# Side-chain requirements of a minibinder against a Bacteroidota DUF4382 protein

A surface that mixes exposed carboxylates with nonpolar side chains makes competing demands on a binder, which must cover the hydrophobic groups without stripping water from charges that it cannot pair. The DUF4382 domain-containing protein from Bacteroidota posed this problem, with aspartate-bearing loops beside a patch of isoleucine and phenylalanine.

Target sequence: MKIRKTTLAAAFAATMFFVACDKDDKKPTTELSVHLTDNPYDATAVDVDIREVNVKVDGSDWISLPTHVGIYNLLDYQNGLDTLVCKGSIPAGRLQEVRFVLGSENSITIADTKYPLTIPSGSESGLKLKIDRDLRPVSDSIVVDFDAALSIFQEGTGDFKLKPVIKLK

Starting minibinder, 76 residues: QSSSDFTLKPGYNKKTGEWRAFVISKKPIKVKNETILGYKVKPIFNNILVIYLKSKKDFDELAKNFEELKKELKKQ

A model of the two together, with the target as the first chain:
Amino acid sequence: MKIRKTTLAAAFAATMFFVACDKDDKKPTTELSVHLTDNPYDATAVDVDIREVNVKVDGSDWISLPTHVGIYNLLDYQNGLDTLVCKGSIPAGRLQEVRFVLGSENSITIADTKYPLTIPSGSESGLKLKIDRDLRPVSDSIVVDFDAALSIFQEGTGDFKLKPVIKLK
Amino acid sequence: QSSSDFTLKPGYNKKTGEWRAFVISKKPIKVKNETILGYKVKPIFNNILVIYLKSKKDFDELAKNFEELKKELKKQ
């Protein structure tokens, strides 16, 4: 009967069509976690205002990751401790750059006194770290060391500046 | 002293249980030695010195002997 052959052909066509749709070129992604750590430092607190985390993959423009925006006391993340700053999906490939964008609410506390940390004129609030690393296919994690000792310097007594120095752990 | 160029303040790190003293100066301090009055010392800025302590008792002793501490700092 013609109806039976037509029904079987439609089922096979639907199956083939379904398989062809599954072969579409979807770009793979990696879920990247970015963690922040620091080295030992002798102040009472070092508070850094983190607003954005951006990355470049395979020569892309800056890709903004979902960032846990806020004030981070770097001295809480010493001696093997770290904290998650952002997590999000990015194109799989070669991670080339990571950038932190800082707000204005940066400070150092020495004993009981809190001093503002100002970013020098002509310095951008964004810090770039060049990386040359293949991302793992499904998920990957990096740890960025914000070096308080190299990042904080004094201009005169009581005037403290922040010129952040970051590196990959 | 009727006027002091140095201020002595305590610091306590609740996470590590460590005590510190901070010497804050109106003028830059130079520190040649790794110790002063038997305590390890480290400059953290041009006018601020960290003194590593074992306890609050050590800070109280430094505070009682603040004039001797100031003399040692001026010898640097």

The binder met this surface mainly through its β-strands. Each candidate was made from, and compared with, the best design up to that point, termed the parent sequence. All structures and all effects on binding were computed by a model rather than measured.

## The loop beside target Q154

Binder N47, in the loop between strands 3 and 4, hydrogen-bonded to target Q154 and lay against target T157. Lengthening it by one methylene, N47Q, was predicted to be neutral. The glutamine reversed these roles, bonding to T157 and resting on Q154, while binder N46 lost its backbone bond to Q154 and binder I48 reached target F160. Gains and losses apparently cancelled.

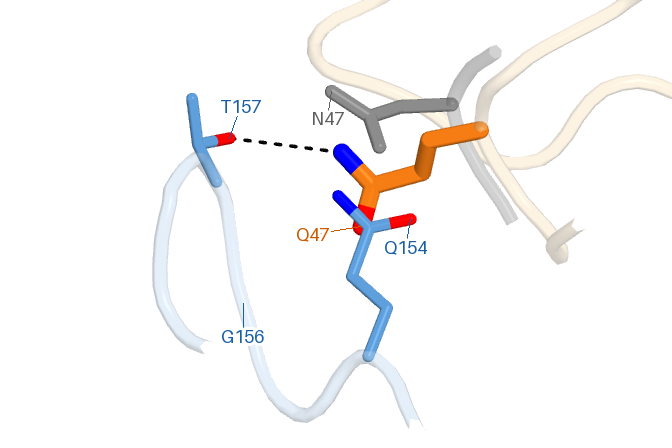
N47Q near target Q154, G156 and T157, with the old side chain in gray, the new one in orange and target residues in blue. The close-ups each come from a single predicted structure, whose polar contacts are dashed; the text follows the consensus of the predictions, so the two can differ.

The adjacent replacement, N46L, altered a residue that engaged target Q154 through a backbone hydrogen bond. This candidate ranked level with the parent sequence and was not kept. The bond survived, presumably because it did not require the asparagine side chain, although binder N47 no longer lay against target T157.

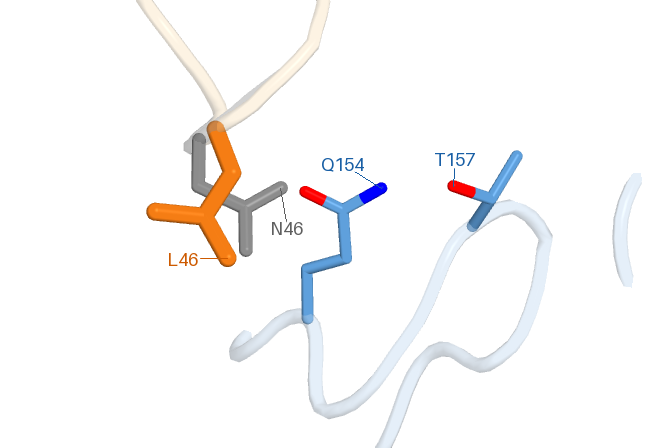
N46L beside target Q154 and T157.

## The sheet over target D42 and the nonpolar patch

On strand 2, binder R20 formed a salt bridge with target D42. R20Y was expected to reduce affinity sharply, and the candidate could not be placed reliably on the target. Tyrosine can donate a hydrogen bond, but it probably could not stand in for a long, positively charged partner of the carboxylate.

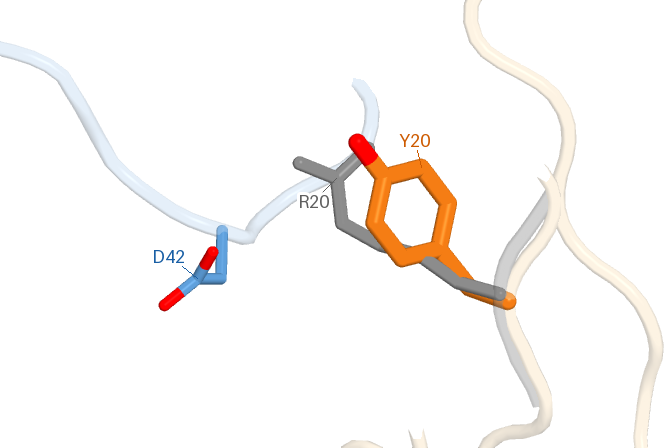
R20Y laid onto the pose of the parent sequence, with target D42.

V50Y enlarged a strand 4 residue that also rested against target D42. The result was a large predicted loss, with no dependable binding mode. An aromatic ring may have crowded the space in which binder R20, K42 and Y52 converged on the same aspartate.

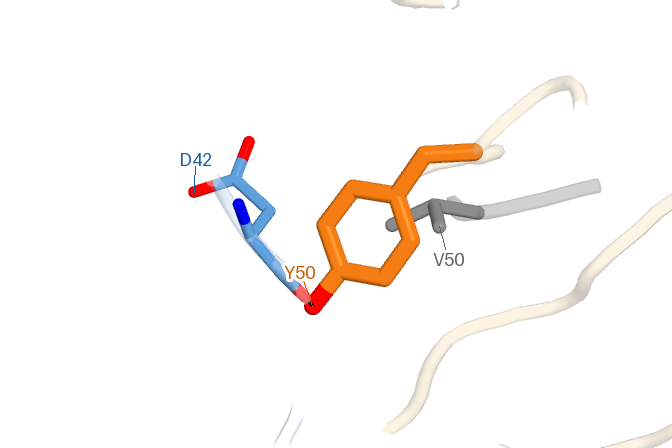
V50Y and target D42.

Binder F45, on strand 3, lay among target I108, I110, I152, F153, Q154 and F160. The replacement F45I ranked far worse and left the bound arrangement uncertain. Hydrophobicity alone seemed insufficient, since a shorter, β-branched side chain would be unlikely to span the surface covered by the ring.

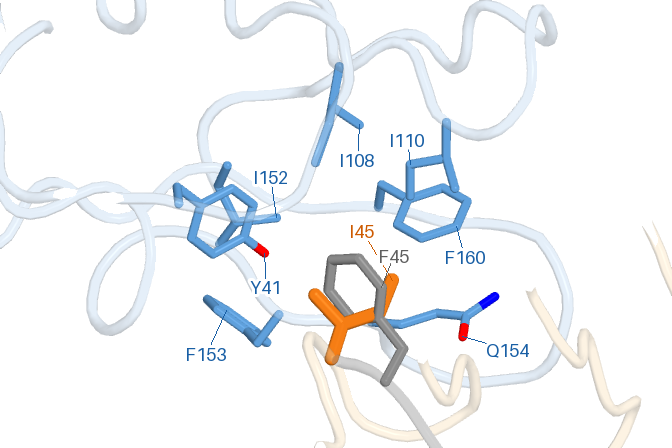
F45I among target Y41, I108, I110, I152, F153, Q154 and F160.

## Polar contacts around target D76 and T157

In the loop after strand 1, binder K15 only grazed target L75, D76 and L81. K15Y was predicted to improve binding greatly and was carried into the parent sequence. The tyrosine hydrogen-bonded to target N73 and D76 and lay against L75, D76 and Q78, while binder K14 gained a salt bridge to D76. A rigid ring with a terminal hydroxyl probably suited this mixed surface better than a flexible lysine, leaving its neighbour to pair the charge.

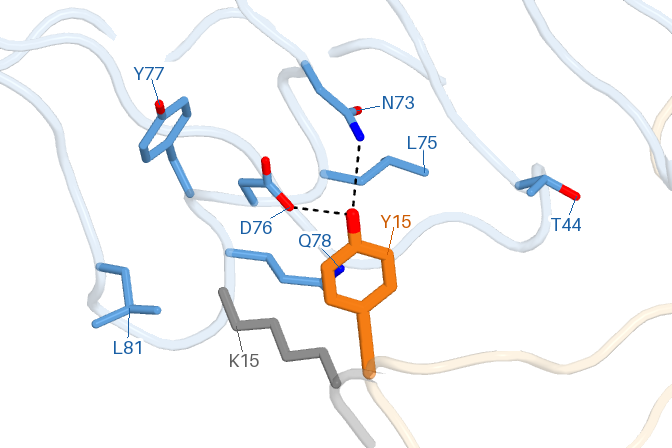
K15Y with target T44, N73, L75, D76, Y77, Q78 and L81.

In this background, binder N47 hydrogen-bonded to target Q154 and to the backbone of target T157, against which it also rested. The nearly isosteric N47D was predicted to be strongly deleterious, and no well-defined complex emerged. Exchanging an amide donor for a negative charge may have disrupted the loop's bonds as they were arranged in this particular parent sequence.

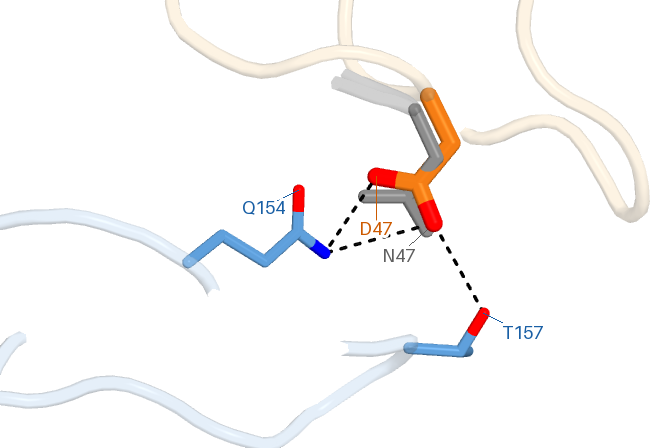
N47D near target Q154 and T157.

N13R placed a long cation on strand 1, where the asparagine had made only marginal contact with target D42. It ranked far below the parent sequence. The arginine did form hydrogen bonds to target Q78 and the backbones of Y41 and L75, and it lay against T44 and L75. However, binder K14 lost its salt bridge to target D76, and binder Y15 lost its contacts with target N73 and L75. The new interactions appeared to displace more valuable ones.

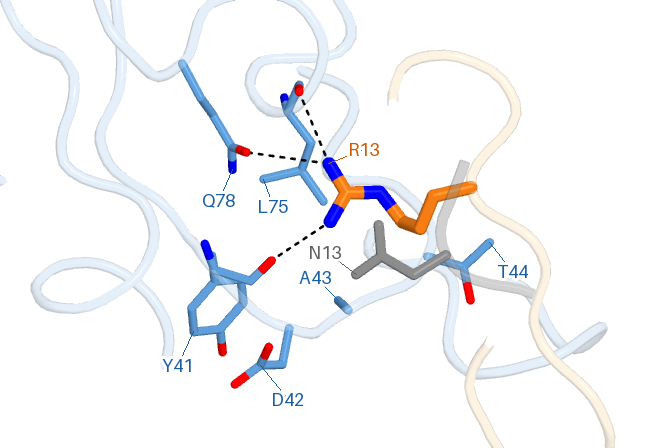
N13R with target Y41, D42, A43, T44, L75 and Q78.

## Strands 1 and 2

Binder P10, on strand 1, scarcely reached target A111. P10Q made no appreciable difference to predicted binding and was not retained. The glutamine remained just as peripheral. The salt bridge between binder K14 and target D76 disappeared, which suggested that its loss alone had not accounted for the N13R result.

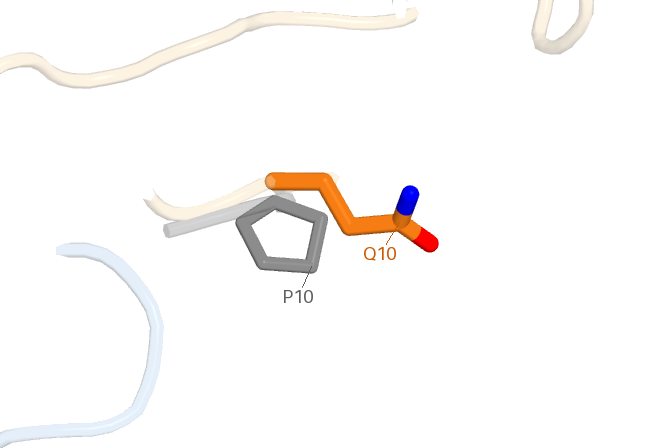
P10Q, with no target residue close enough to be drawn.

The isomeric replacement I24L concerned a strand 2 residue that brushed target Y115. It was predicted to be neutral, and isoleucine stayed. Leucine made the same glancing contact, so the position of the branch probably mattered little here.

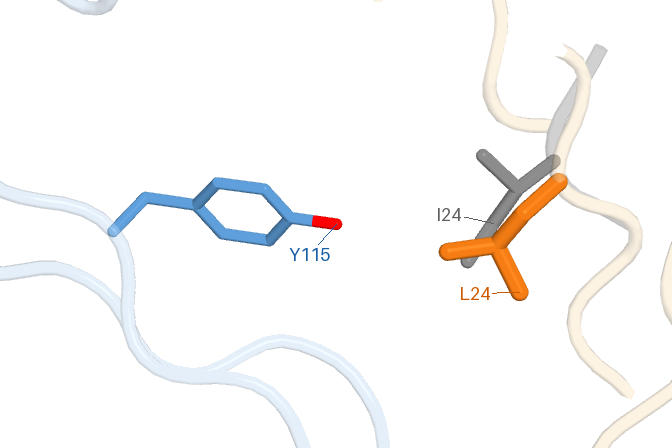
I24L and target Y115.

R20H put an imidazole in place of the arginine paired with target D42. The candidate was predicted to impair binding severely and yielded no trustworthy complex. Histidine is shorter than arginine and mostly uncharged at neutral pH. Together with R20Y, this pointed to a need for positive charge delivered at sufficient reach.

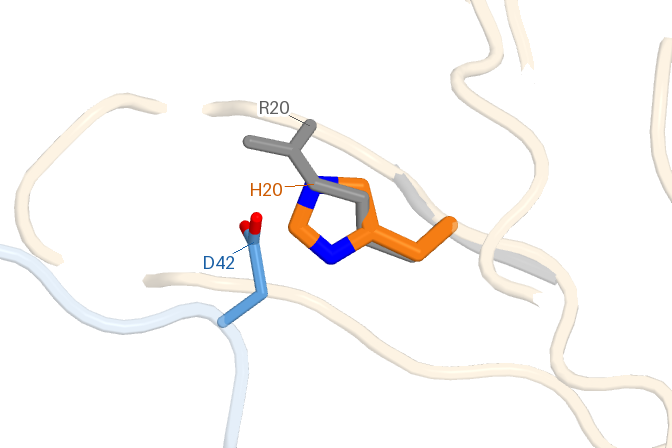
R20H superimposed on the pose of the parent sequence, with target D42.

Binder K9, on strand 1, lay along target A111 and D112, forming a salt bridge with D112 and a hydrogen bond with T113. K9R ranked worse. Arginine preserved the salt bridge but neither the packing nor the hydrogen bond, implying that the fit of lysine mattered as well as its charge.

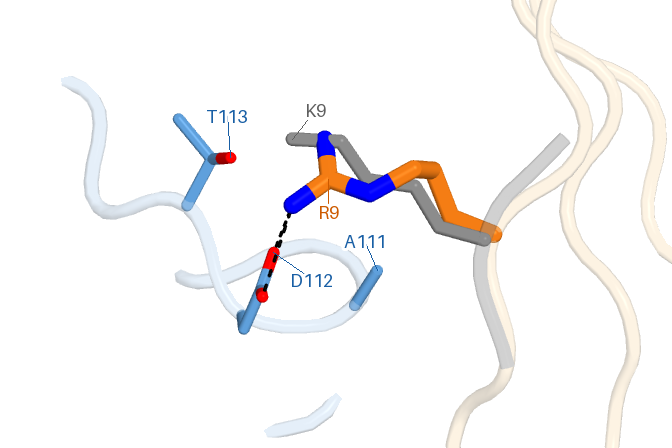
K9R beside target A111, D112 and T113.

G11E added a side chain on strand 1 where glycine had made no persistent contact with the target. It was expected to enhance affinity and joined K15Y in the parent sequence. The glutamate lay against target T44 and hydrogen-bonded to it, while binder R20 gained a bond to the backbone of target A43 and binder I44 met target D42. Contacts of binder P28, F45 and N46 with target T157, I110 and G156, respectively, were lost. Supplying an acceptor for the threonine hydroxyl may explain the gain, although the wider adjustment could also have contributed.

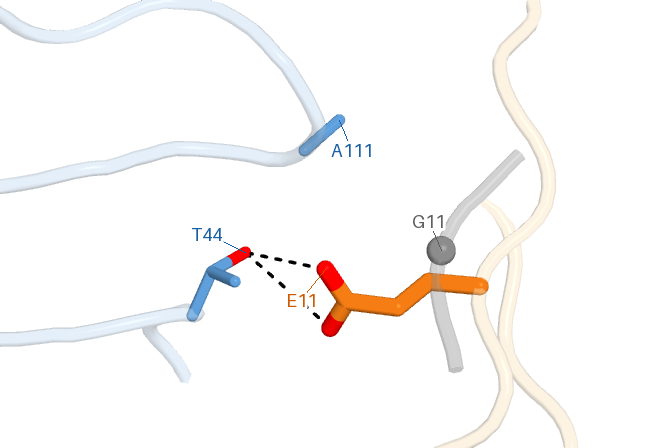
G11E with target T44 and A111.

## The hydrophobic contacts and their flanking loops

The candidate E11A+Y15K+I44L+F45G altered binder E11, which bonded to target T44; Y15, which engaged target N73, L75, D76 and Q78; I44, which touched target D42; and F45, which covered target I108, I152, Q154 and F160. A large predicted loss followed. Binder A11 now touched target A111, K15 formed a salt bridge with target D76, and L44 lay against target Y41, A43 and I110, whereas G45 hardly reached target Q154. Binder P28 and N46 picked up contacts along the target's Q154–T157 stretch, and binder R20 lost its bond to A43. Removal of the aromatic rings and the glutamate was a plausible cause, but no single replacement could be held responsible.

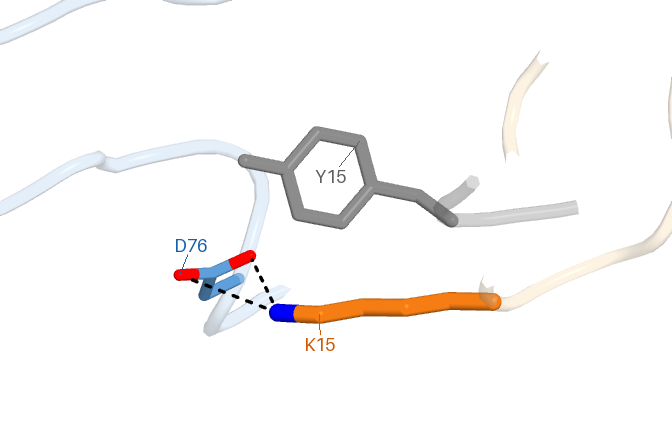
Y15K and target D76, with the parent binder laid onto the candidate's pose.

N46T introduced threonine at the loop position that made a backbone hydrogen bond with target Q154. It ranked far worse, without a reliable bound structure. Because leucine had been tolerated in the starting design, loss of the amide was an unlikely explanation. β-Branching may have disfavoured the loop conformation, although the contacts did not establish this.

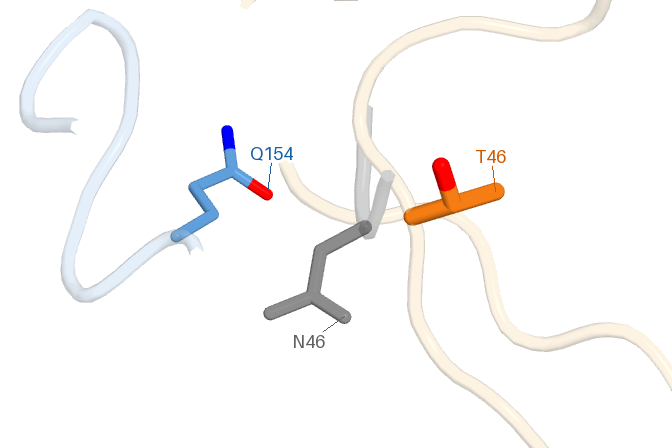
N46T laid onto the pose of the parent sequence, with target Q154.

Binder F22, on strand 2, rested on target I110 and A111. F22M was expected to reduce affinity substantially, and the binder's placement became uncertain. Flexible methionine probably offered a poorer surface for this contact than a flat, rigid ring.

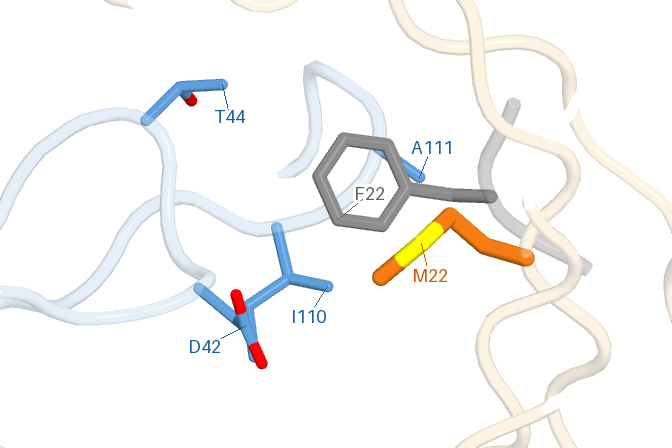
F22M with target D42, T44, I110 and A111.

F22L presented a branched aliphatic side chain in place of the same ring over target I110 and A111. This replacement was predicted to be strongly deleterious, again with no settled binding mode. Both results suggested that the position depended on the size and shape of phenylalanine as well as its nonpolar character.

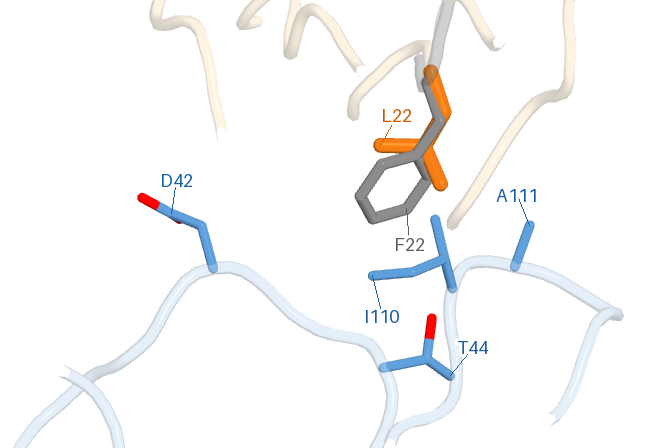
F22L superimposed on the pose of the parent sequence, with target D42, T44, I110 and A111.

In F6Y+I44L+N47D+F59Y, the replaced binder residues were I44, which touched target D42; N47, which hydrogen-bonded to target Q154; and F6 on strand 1 and F59 on helix 1, neither in lasting contact with the target. The combination was predicted to be beneficial and became the parent sequence. Neither tyrosine made a steady contact, but L44 lay against target Y41, D42 and I110, and D47 hydrogen-bonded to target Q154 and T157. Binder R20 gained a bond to the backbone of target D42 and binder F45 regained target I110, while binder K42 lost its salt bridge to D42.

Broader packing by leucine may have helped, but the gain could not be assigned to one replacement. I44L had also appeared in a much poorer combination, and N47D alone had caused a large predicted loss in an earlier parent sequence. The effect of that aspartate therefore seemed to depend on its surroundings.

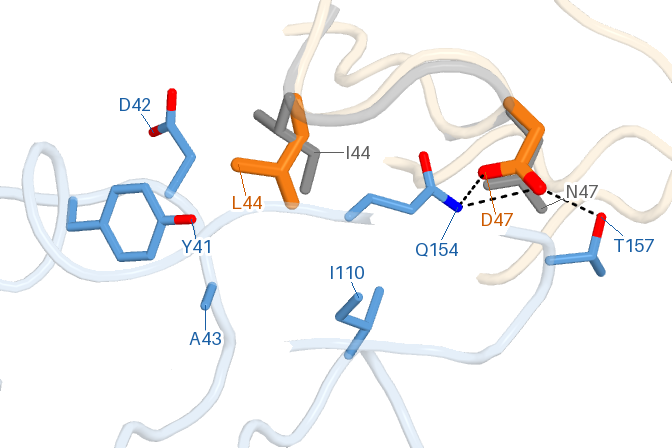
I44L+N47D with target Y41, D42, A43, I110, Q154 and T157.

## The interface as a whole

The best design, F6Y+G11E+K15Y+I44L+N47D+F59Y, ranked far better than the starting minibinder, and its interface was predicted with confidence.

Final sequence: QSSSDYTLKPEYNKYTGEWRAFVISKKPIKVKNETILGYKVKPLFNDILVIYLKSKKDYDELAKNFEELKKELKKQ

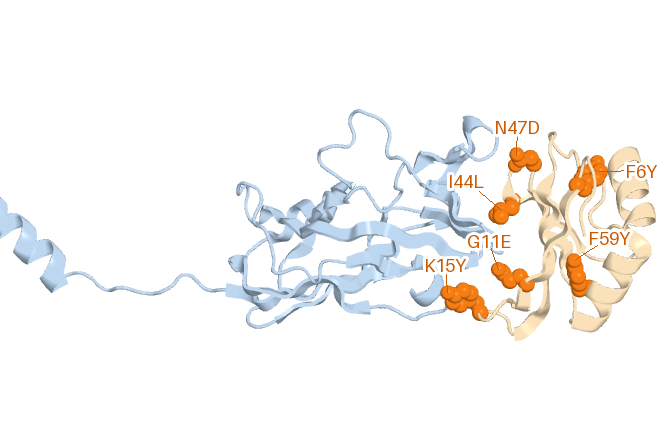
The final complex, with the target in pale blue, the binder in pale orange and side chains that differ from the start as orange spheres.

The predictions favored aromatic side chains over the target's nonpolar patch: phenylalanine at binder position 45, against target I108, I110, I152 and F160, and at position 22, against target I110 and A111. Binder L44 and I48 added aliphatic packing on I110. Target D42 was best served by arginine at binder position 20, beside a compact V50 and the hydrogen bond from Y52, which was never varied. Around this core, the preferred binder residues were lysine at position 9 for target D112 and T113, glutamate at 11 for target T44 and, notably, tyrosine at 15 for the surface around target L75 and D76.

The same predictions argued against exchanging binder F22 or F45 for nonaromatic residues, removing the charge of R20, placing a bulky ring at position 50, or introducing arginine at 9 or 13. In the binder loop facing target Q154 and T157, position 46 tolerated leucine but not threonine, and position 47 accepted either amide, with aspartate favored only as part of a combination. Overall, the modelled target preferred side chains that matched its shape as well as its polarity, and that added contacts without dislodging the aromatic anchors.